Designing a nanobody against an LpdD-like chaperone-like domain

A surface that mixes charged and nonpolar side chains poses a chemical problem: a binder must cover the nonpolar groups without leaving the charges deprived of both water and partners. The largely helical site on this LpdD-like chaperone-like domain-containing protein from Bacillota was such a surface.

Target sequence: MNSIRERVGTGKYVVEGFAIWCGEALNITIGGGEKYHIGAVGIAIPSSLKGENKRSATTSVLCIQEHKEDEYARYAAKHLATALDCVVTVSIGIHIDDVSKEDIEVLSNNFKEIIDKFEKSLSSRTKSKSSLSYF

Starting nanobody: EVQLLESGGGLVQPGGSLRLSCAASGRPSFYYSRAWFRQAPGKERELVSEIGIGGTINYADSVKGRFTISRDNSKNTLYLQMNSLKPEDTAVYYCNAGIALGGRRYDYWGQGTLVTVSS

Modelled complex:
Amino acid sequence: MNSIRERVGTGKYVVEGFAIWCGEALNITIGGGEKYHIGAVGIAIPSSLKGENKRSATTSVLCIQEHKEDEYARYAAKHLATALDCVVTVSIGIHIDDVSKEDIEVLSNNFKEIIDKFEKSLSSRTKSKSSLSYF
Amino acid sequence: EVQLLESGGGLVQPGGSLRLSCAASGRPSFYYSRAWFRQAPGKERELVSEIGIGGTINYADSVKGRFTISRDNSKNTLYLQMNSLKPEDTAVYYCNAGIALGGRRYDYWGQGTLVTVSS
């Protein structure tokens, strides 16, 4: 299966992820901070609204523990499924011990950035020019 | 930092309607959860409605069916449409933006806007 890795930030502010194409669908794992784990899992299924110009996505989320990543998983899955027009699953776990307000702001910015990076890199799969020859 | 400024409060008769607005500045609001809380005199602050960064919406039972929360990301503004207002809806209404990760939550609050439902 084809895969893409993205990484934003360093040290305790790292957010990194691994995306795997399963046919025309995506499985994405995002970890970050000091301890990686799975706090939430989301799935989004794109839908065409009347008019075709207002794509949206139907989303479901499972919060695995009393973690607060459920809305992050929902955002990531919905955003990417809408933008890429495919089924997307996302698992997310980002943790810093005794996290401060400033730590959360930095991690949230890096989270937004990694989602934007995935949107760009995963979009290029269909737009990339193949230079490979099967001769 | 996030700064929140509410508007739209006032005096209204029972059965009337008001629309509250909350402009946010300082940071993009899309990665904050947004909410309305209210506090009546002598009572604890209570959640009225919230909308998460992923689009999940919740309402307090006492306002369900009468109040509608919405957001306009292009104007960085949160709204609360309040219909069929009752005297018990009289309170100071506060706009909230929340950021949470790893079991910790931090909140930003507006100054509040007064809603009075009275004849």

All structures and binding outcomes here were computed rather than measured. Numbering runs sequentially along each chain and follows no antibody scheme. Each design was made by editing the best nanobody so far, called the reference, so edited residues always belong to the binder.

1. The edits p.Gly54Tyr/p.Tyr108Gln replaced a CDR2 glycine whose backbone hydrogen-bonded to target Glu71 and a CDR3 tyrosine touching target Lys101 and Glu105. Predicted affinity was essentially unchanged, and the reference stayed. Tyr54 packed against target Glu71, Tyr72, Tyr75 and Phe111, while Gln108 found no steady partner, so gains and losses may have cancelled.

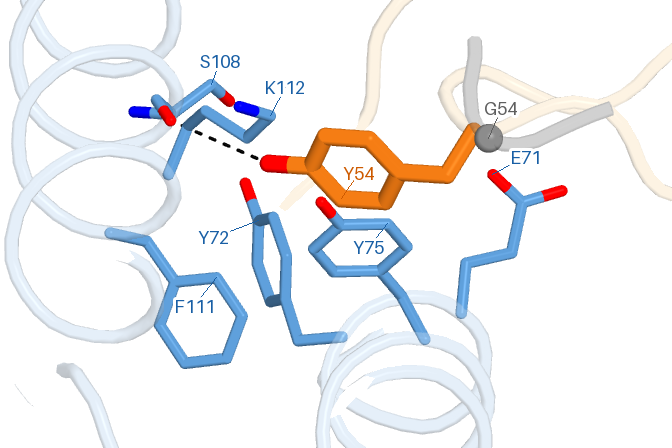
The p.Gly54Tyr edit, with the old residue (gray) overlaid on the new (orange), near target Glu71, Tyr72, Tyr75 and Phe111 (blue). Only one of the repeated predictions is pictured each time, with dashes for its possible hydrogen bonds; only those that persist from model to model count as bonds in the text.

2. Before p.Arg27Lys/p.Phe30Gly/p.Gly102Tyr/p.Tyr106Asn, Arg27 paired with target Glu105, Phe30 met target Lys112, Gly102 grazed target His95, and Tyr106 covered target Ser100, Lys101 and Ile104. The modelled interface deteriorated sharply. No reliable pose emerged, possibly because aromatic packing had been removed.

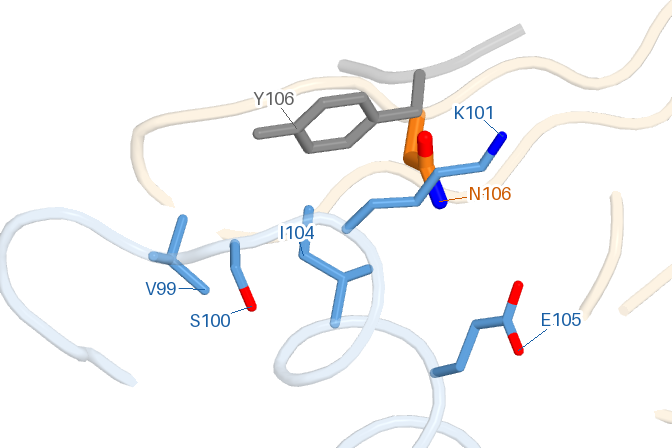
The p.Tyr106Asn edit beside target Val99, Ser100, Lys101 and Ile104.

3. In p.Gly54Lys/p.Tyr106Arg, cations replaced residues hydrogen-bonded to target Glu71 and the target Val99 backbone, respectively. The predicted effect was strongly negative. The binder could not be placed confidently, so repulsion between Arg106 and target Lys101 remained a conjecture.

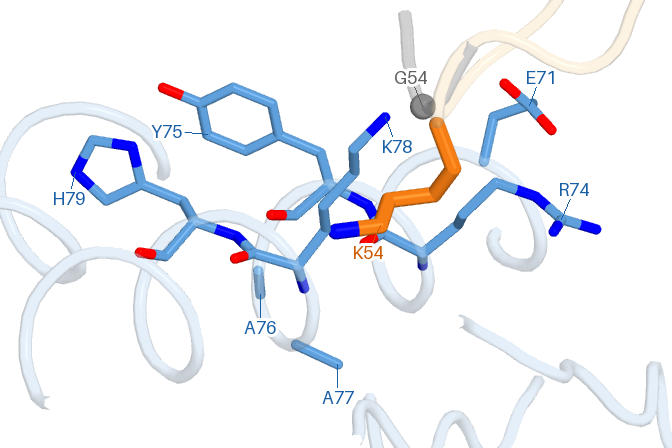
The p.Gly54Lys edit, overlaid on the earlier pose, near target Glu71, Arg74 and Lys78.

4. The design p.Ile53His/p.Gly54Leu/p.Ile99Lys/p.Ala100Gly altered CDR2 residues at target Glu71 and Tyr72, and CDR3 residues against target Ile104, Glu105 and Lys68. Predicted affinity decreased steeply, leaving no trustworthy pose. Putting a charge against target Ile104 may have contributed.

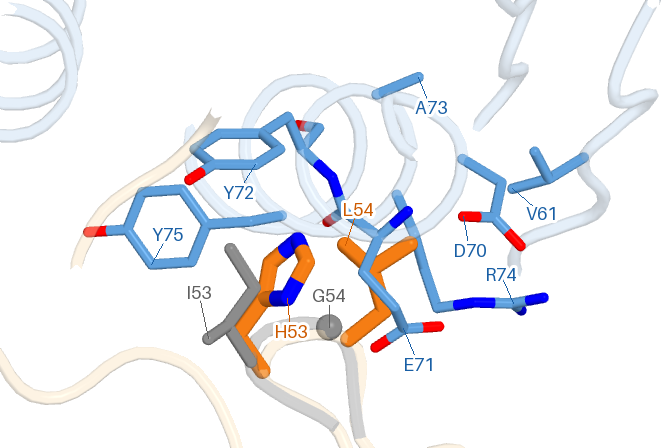
The p.Ile53His/p.Gly54Leu edits, overlaid on the earlier pose, near target Glu71, Tyr72 and Tyr75.

5. With p.Tyr32Phe/p.Gly55Thr/p.Leu101His/p.Tyr108Asn, the edits reached tyrosines hydrogen-bonded to target Glu105, a peripheral glycine, and a leucine nestled among target Ile94, Ile104 and Leu107. They were predicted to destabilize the complex greatly. The geometry was uncertain, but lost hydroxyls and a polar ring in a nonpolar patch were plausible causes.

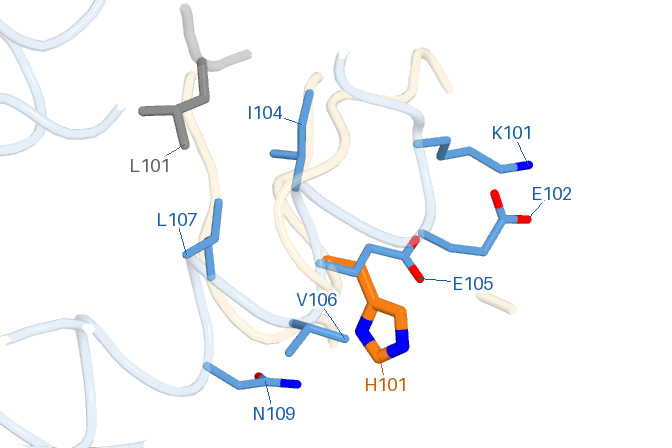
The p.Leu101His edit, overlaid on the earlier pose, near target Ile104, Glu105 and Leu107.

6. The set p.Arg27Ala/p.Phe30Leu/p.Thr56Ile/p.Leu101Gly changed that same leucine, the CDR1 contacts with target Glu105 and Lys112, and a threonine hydrogen-bonded to target Glu71 and Arg74. Predicted binding diminished drastically, with no dependable pose. Stripping out polar partners and leucine packing together was probably too costly.

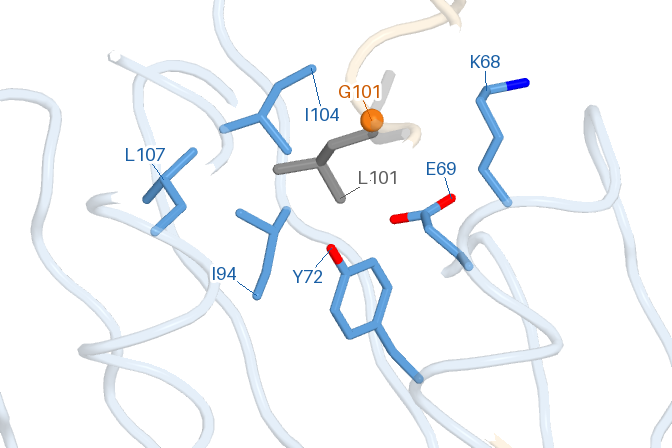
The p.Leu101Gly edit among target Tyr72, Ile94, Ile104 and Leu107.

7. In p.Tyr31Gln/p.Gly54Gln, amides replaced a tyrosine touching target Ser108 and Asn109 and the glycine at target Glu71. A large decrease in predicted affinity followed. No convincing pose was available to explain it.

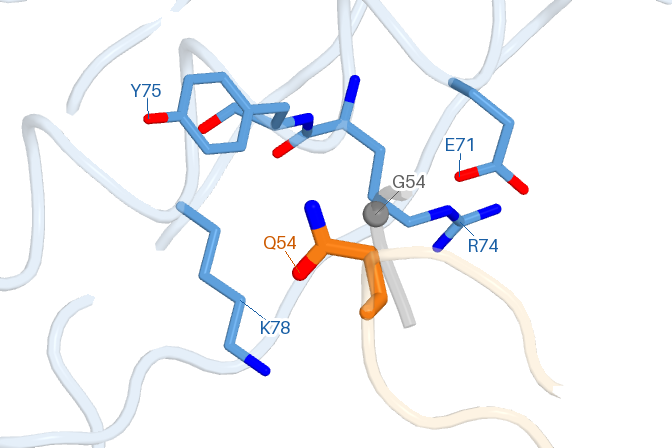
The p.Gly54Gln edit near target Glu71, Arg74, Tyr75 and Lys78.

8. The edits p.Tyr31Trp/p.Thr56Asp/p.Gly102Phe/p.Tyr108Trp affected residues facing target Ser108, Glu71, His95 and Lys101, respectively. The predicted effect was negative. Trp31 reached target Tyr72, Tyr75 and Phe111, and Phe102 added packing, but Asp56 had no steady contact and Trp108 lacked the hydrogen bond to target Glu105. Target Glu71 may have repelled the aspartate.

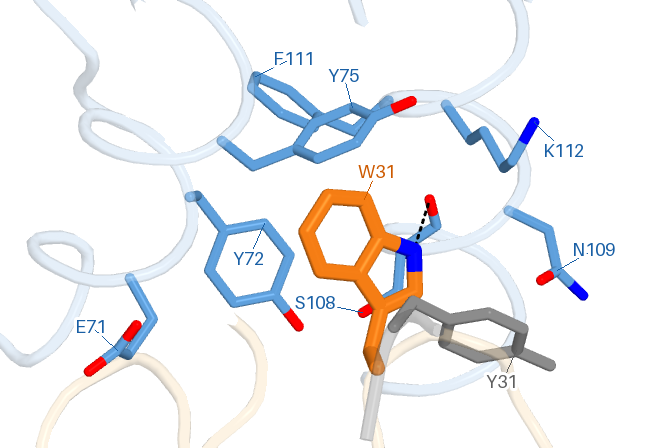
The p.Tyr31Trp edit beside target Tyr72, Tyr75, Ser108 and Phe111.

9. Before p.Phe30Trp/p.Gly55Ser, Phe30 leaned on target Lys112 and Gly55 only skimmed target Glu71 and Arg74. The modelled interface improved, and this design became the reference. Trp30 spread across target Tyr72, Tyr75, Phe111 and Lys112, while binder Gly102 gained backbone hydrogen bonds. Ser55 remained marginal, making the broad indole the likelier cause, although neither edit was tested alone.

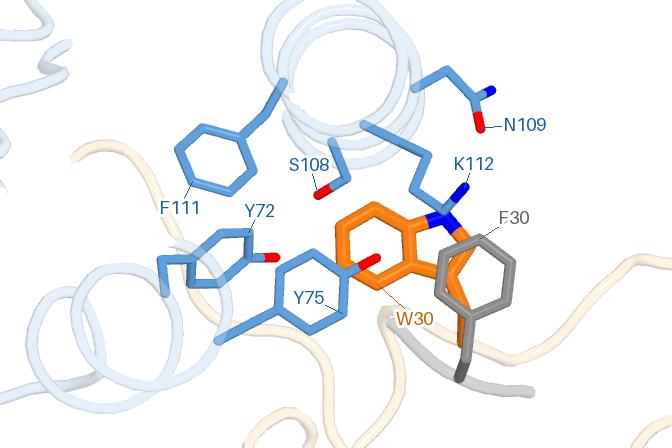
The p.Phe30Trp edit among target Tyr72, Tyr75, Phe111 and Lys112.

10. The design p.Thr56Met/p.Ala100Pro/p.Gly102Val/p.Tyr106Leu changed the respective partners of target Arg74, Lys68, the Ile94–Ile96 stretch and Ile104. It was predicted to diminish binding severely and gave no reliable pose. Proline and branched valine might have distorted the CDR3 backbone.

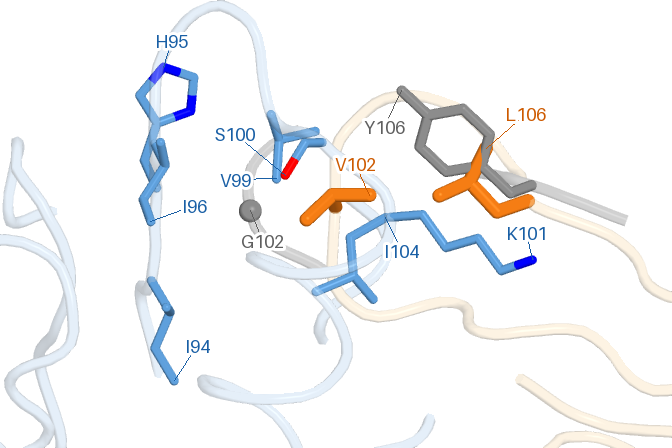
The p.Gly102Val/p.Tyr106Leu edits near target Ile94, His95, Val99 and Ile104.

11. Before p.Thr56Ser/p.Gly98Ala/p.Ile99Leu/p.Gly102Ser, Thr56 hydrogen-bonded to target Arg74, Gly98 lacked a steady partner, Ile99 touched target Ile104 and Glu105, and Gly102 bonded along target Ile94–Ile96. Predicted affinity increased, and all four edits were carried forward. Ser56 hydrogen-bonded to target Glu71, Leu99 also reached target Lys101, and Ser102 bonded to the target backbone while resting on His95 and Val99. Ala98 still lacked a partner. Modest changes in shape probably refined the fit, but none was isolated.

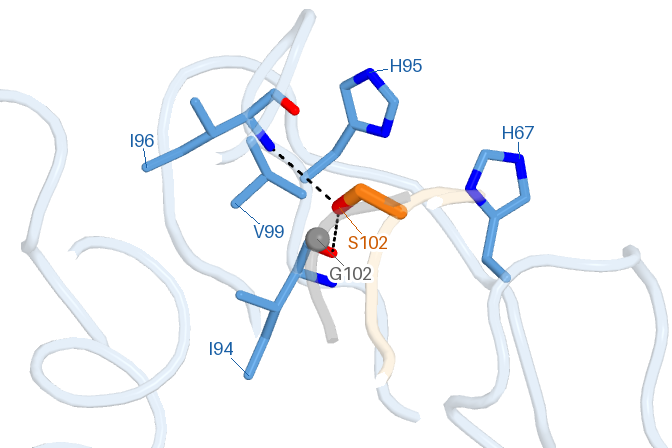
The p.Gly102Ser edit beside target Ile94, His95, Ile96 and Val99.

12. In p.Ile53Lys/p.Leu99Gln, polar residues replaced an isoleucine on target Glu71 and Tyr72 and a leucine on target Lys101, Ile104 and Glu105. The pair was predicted to destabilize the complex. Lys53 kept the old contacts without forming a salt bridge, and Gln99 touched only target Ile104, suggesting poorer nonpolar packing.

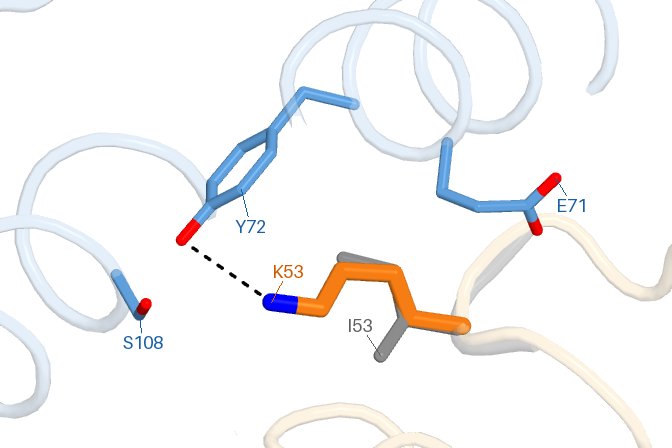
The p.Ile53Lys edit near target Glu71, Tyr72 and Ser108.

13. The edits p.Leu99Ile/p.Tyr106Phe restored isoleucine beside target Ile104 and replaced the tyrosine hydrogen-bonded to the target Val99 backbone. The predicted effect was neutral, so the reference stood. Ile99 lost target Lys101, but Phe106 retained the ring's packing and binder Arg104 now bonded to that backbone, perhaps compensating for the hydroxyl.

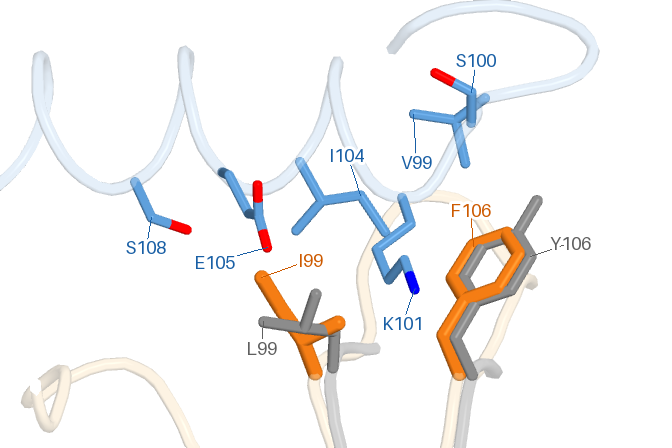
The p.Leu99Ile/p.Tyr106Phe edits near target Val99, Lys101, Ile104 and Glu105.

14. The design p.Tyr31Pro/p.Tyr106Phe combined the same hydroxyl removal with replacement of a tyrosine lying on target Glu105 and Ser108. It was predicted to boost binding and became the reference. Pro31 still touched target Ser108, whose backbone gained a hydrogen bond from binder Trp30, and binder Arg104 again bonded to target Val99. Comparison with design 13 suggested that proline helped, perhaps by shaping CDR1, though it was never tested alone.

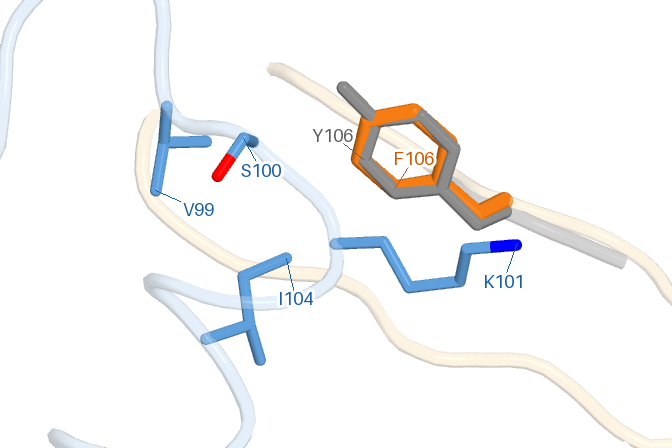
The p.Tyr106Phe edit beside target Val99, Ser100, Lys101 and Ile104.

15. With p.Ile53Lys/p.Phe106Trp, the isoleucine at target Glu71 and Tyr72 changed alongside the ring covering target Ser100, Lys101 and Ile104. The modelled interface deteriorated greatly. Lys53 lost the backbone hydrogen bond to target Glu71, whereas Trp106 added packing against target Val99. These small shifts did not explain so large a decline.

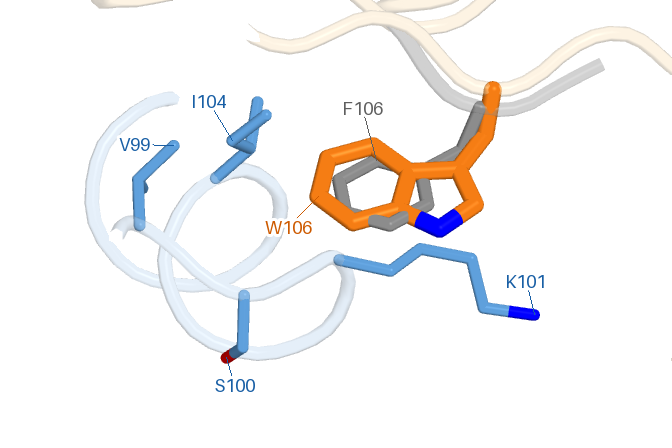
The p.Phe106Trp edit beside target Val99, Ser100, Lys101 and Ile104.

16. Before p.Tyr32Asn/p.Arg34Met/p.Ser56Thr/p.Leu99Ile, Tyr32 hydrogen-bonded to target Glu105, Arg34 had no steady contact, Ser56 met target Glu71 and Arg74, and Leu99 covered target Lys101, Ile104 and Glu105. Predicted affinity decreased. Thr56 kept its partners, but Asn32 and Ile99 lost target Glu105, and binder Trp30 and Pro31 left target Ser108, suggesting that CDR1 had shifted.

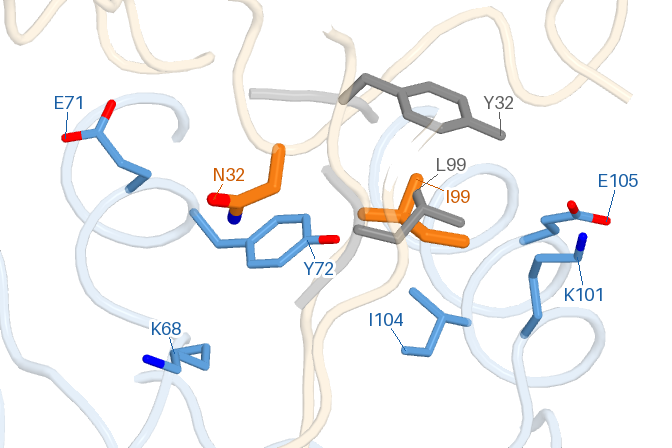
The p.Tyr32Asn/p.Leu99Ile edits near target Lys68, Tyr72, Ile104 and Glu105.

Design 14 was the best overall, carrying p.Phe30Trp/p.Tyr31Pro/p.Gly55Ser/p.Thr56Ser/p.Gly98Ala/p.Ile99Leu/p.Gly102Ser/p.Tyr106Phe. Its predicted binding was far better than that of the starting nanobody, and its interface was modelled with moderate confidence.

Final sequence: EVQLLESGGGLVQPGGSLRLSCAASGRPSWPYSRAWFRQAPGKERELVSEIGIGSSINYADSVKGRFTISRDNSKNTLYLQMNSLKPEDTAVYYCNAALALSGRRFDYWGQGTLVTVSS

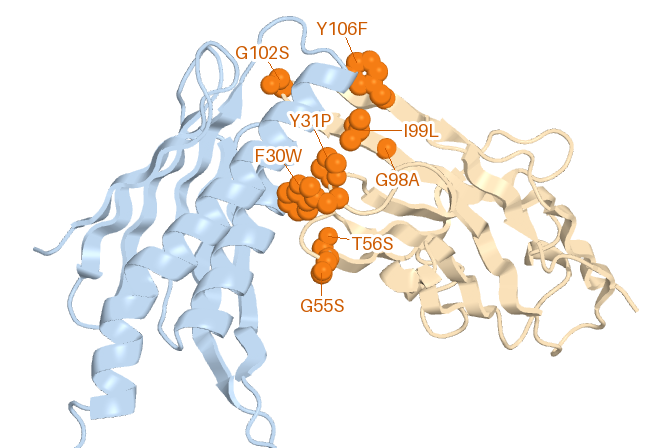
The final complex, with the target pale blue, the binder pale orange and side chains that differ from the start as orange spheres.

The predictions favored nonpolar packing bordered by hydrogen bonds, although the combined edits left each positional preference an inference. In CDR1, this meant tryptophan at 30 against target Tyr75 and Phe111, proline at 31, and tyrosine at 32 bonding to target Glu105. In CDR2, it meant isoleucine at 53 on target Glu71 and Tyr72, with a small hydroxyl side chain at 56. In CDR3, it meant leucines at 99 and 101 around target Ile104, serine at 102 against the target backbone, phenylalanine or tyrosine at 106, and tyrosine at 108 on target Lys101.

The predictions disfavored designs with lysine at binder position 53, polar residues at 99, or a replacement for Tyr32 or Leu101. They also disfavored those that removed or enlarged the ring at 106, and extra aromatic contacts alone did not guarantee a better modelled interface.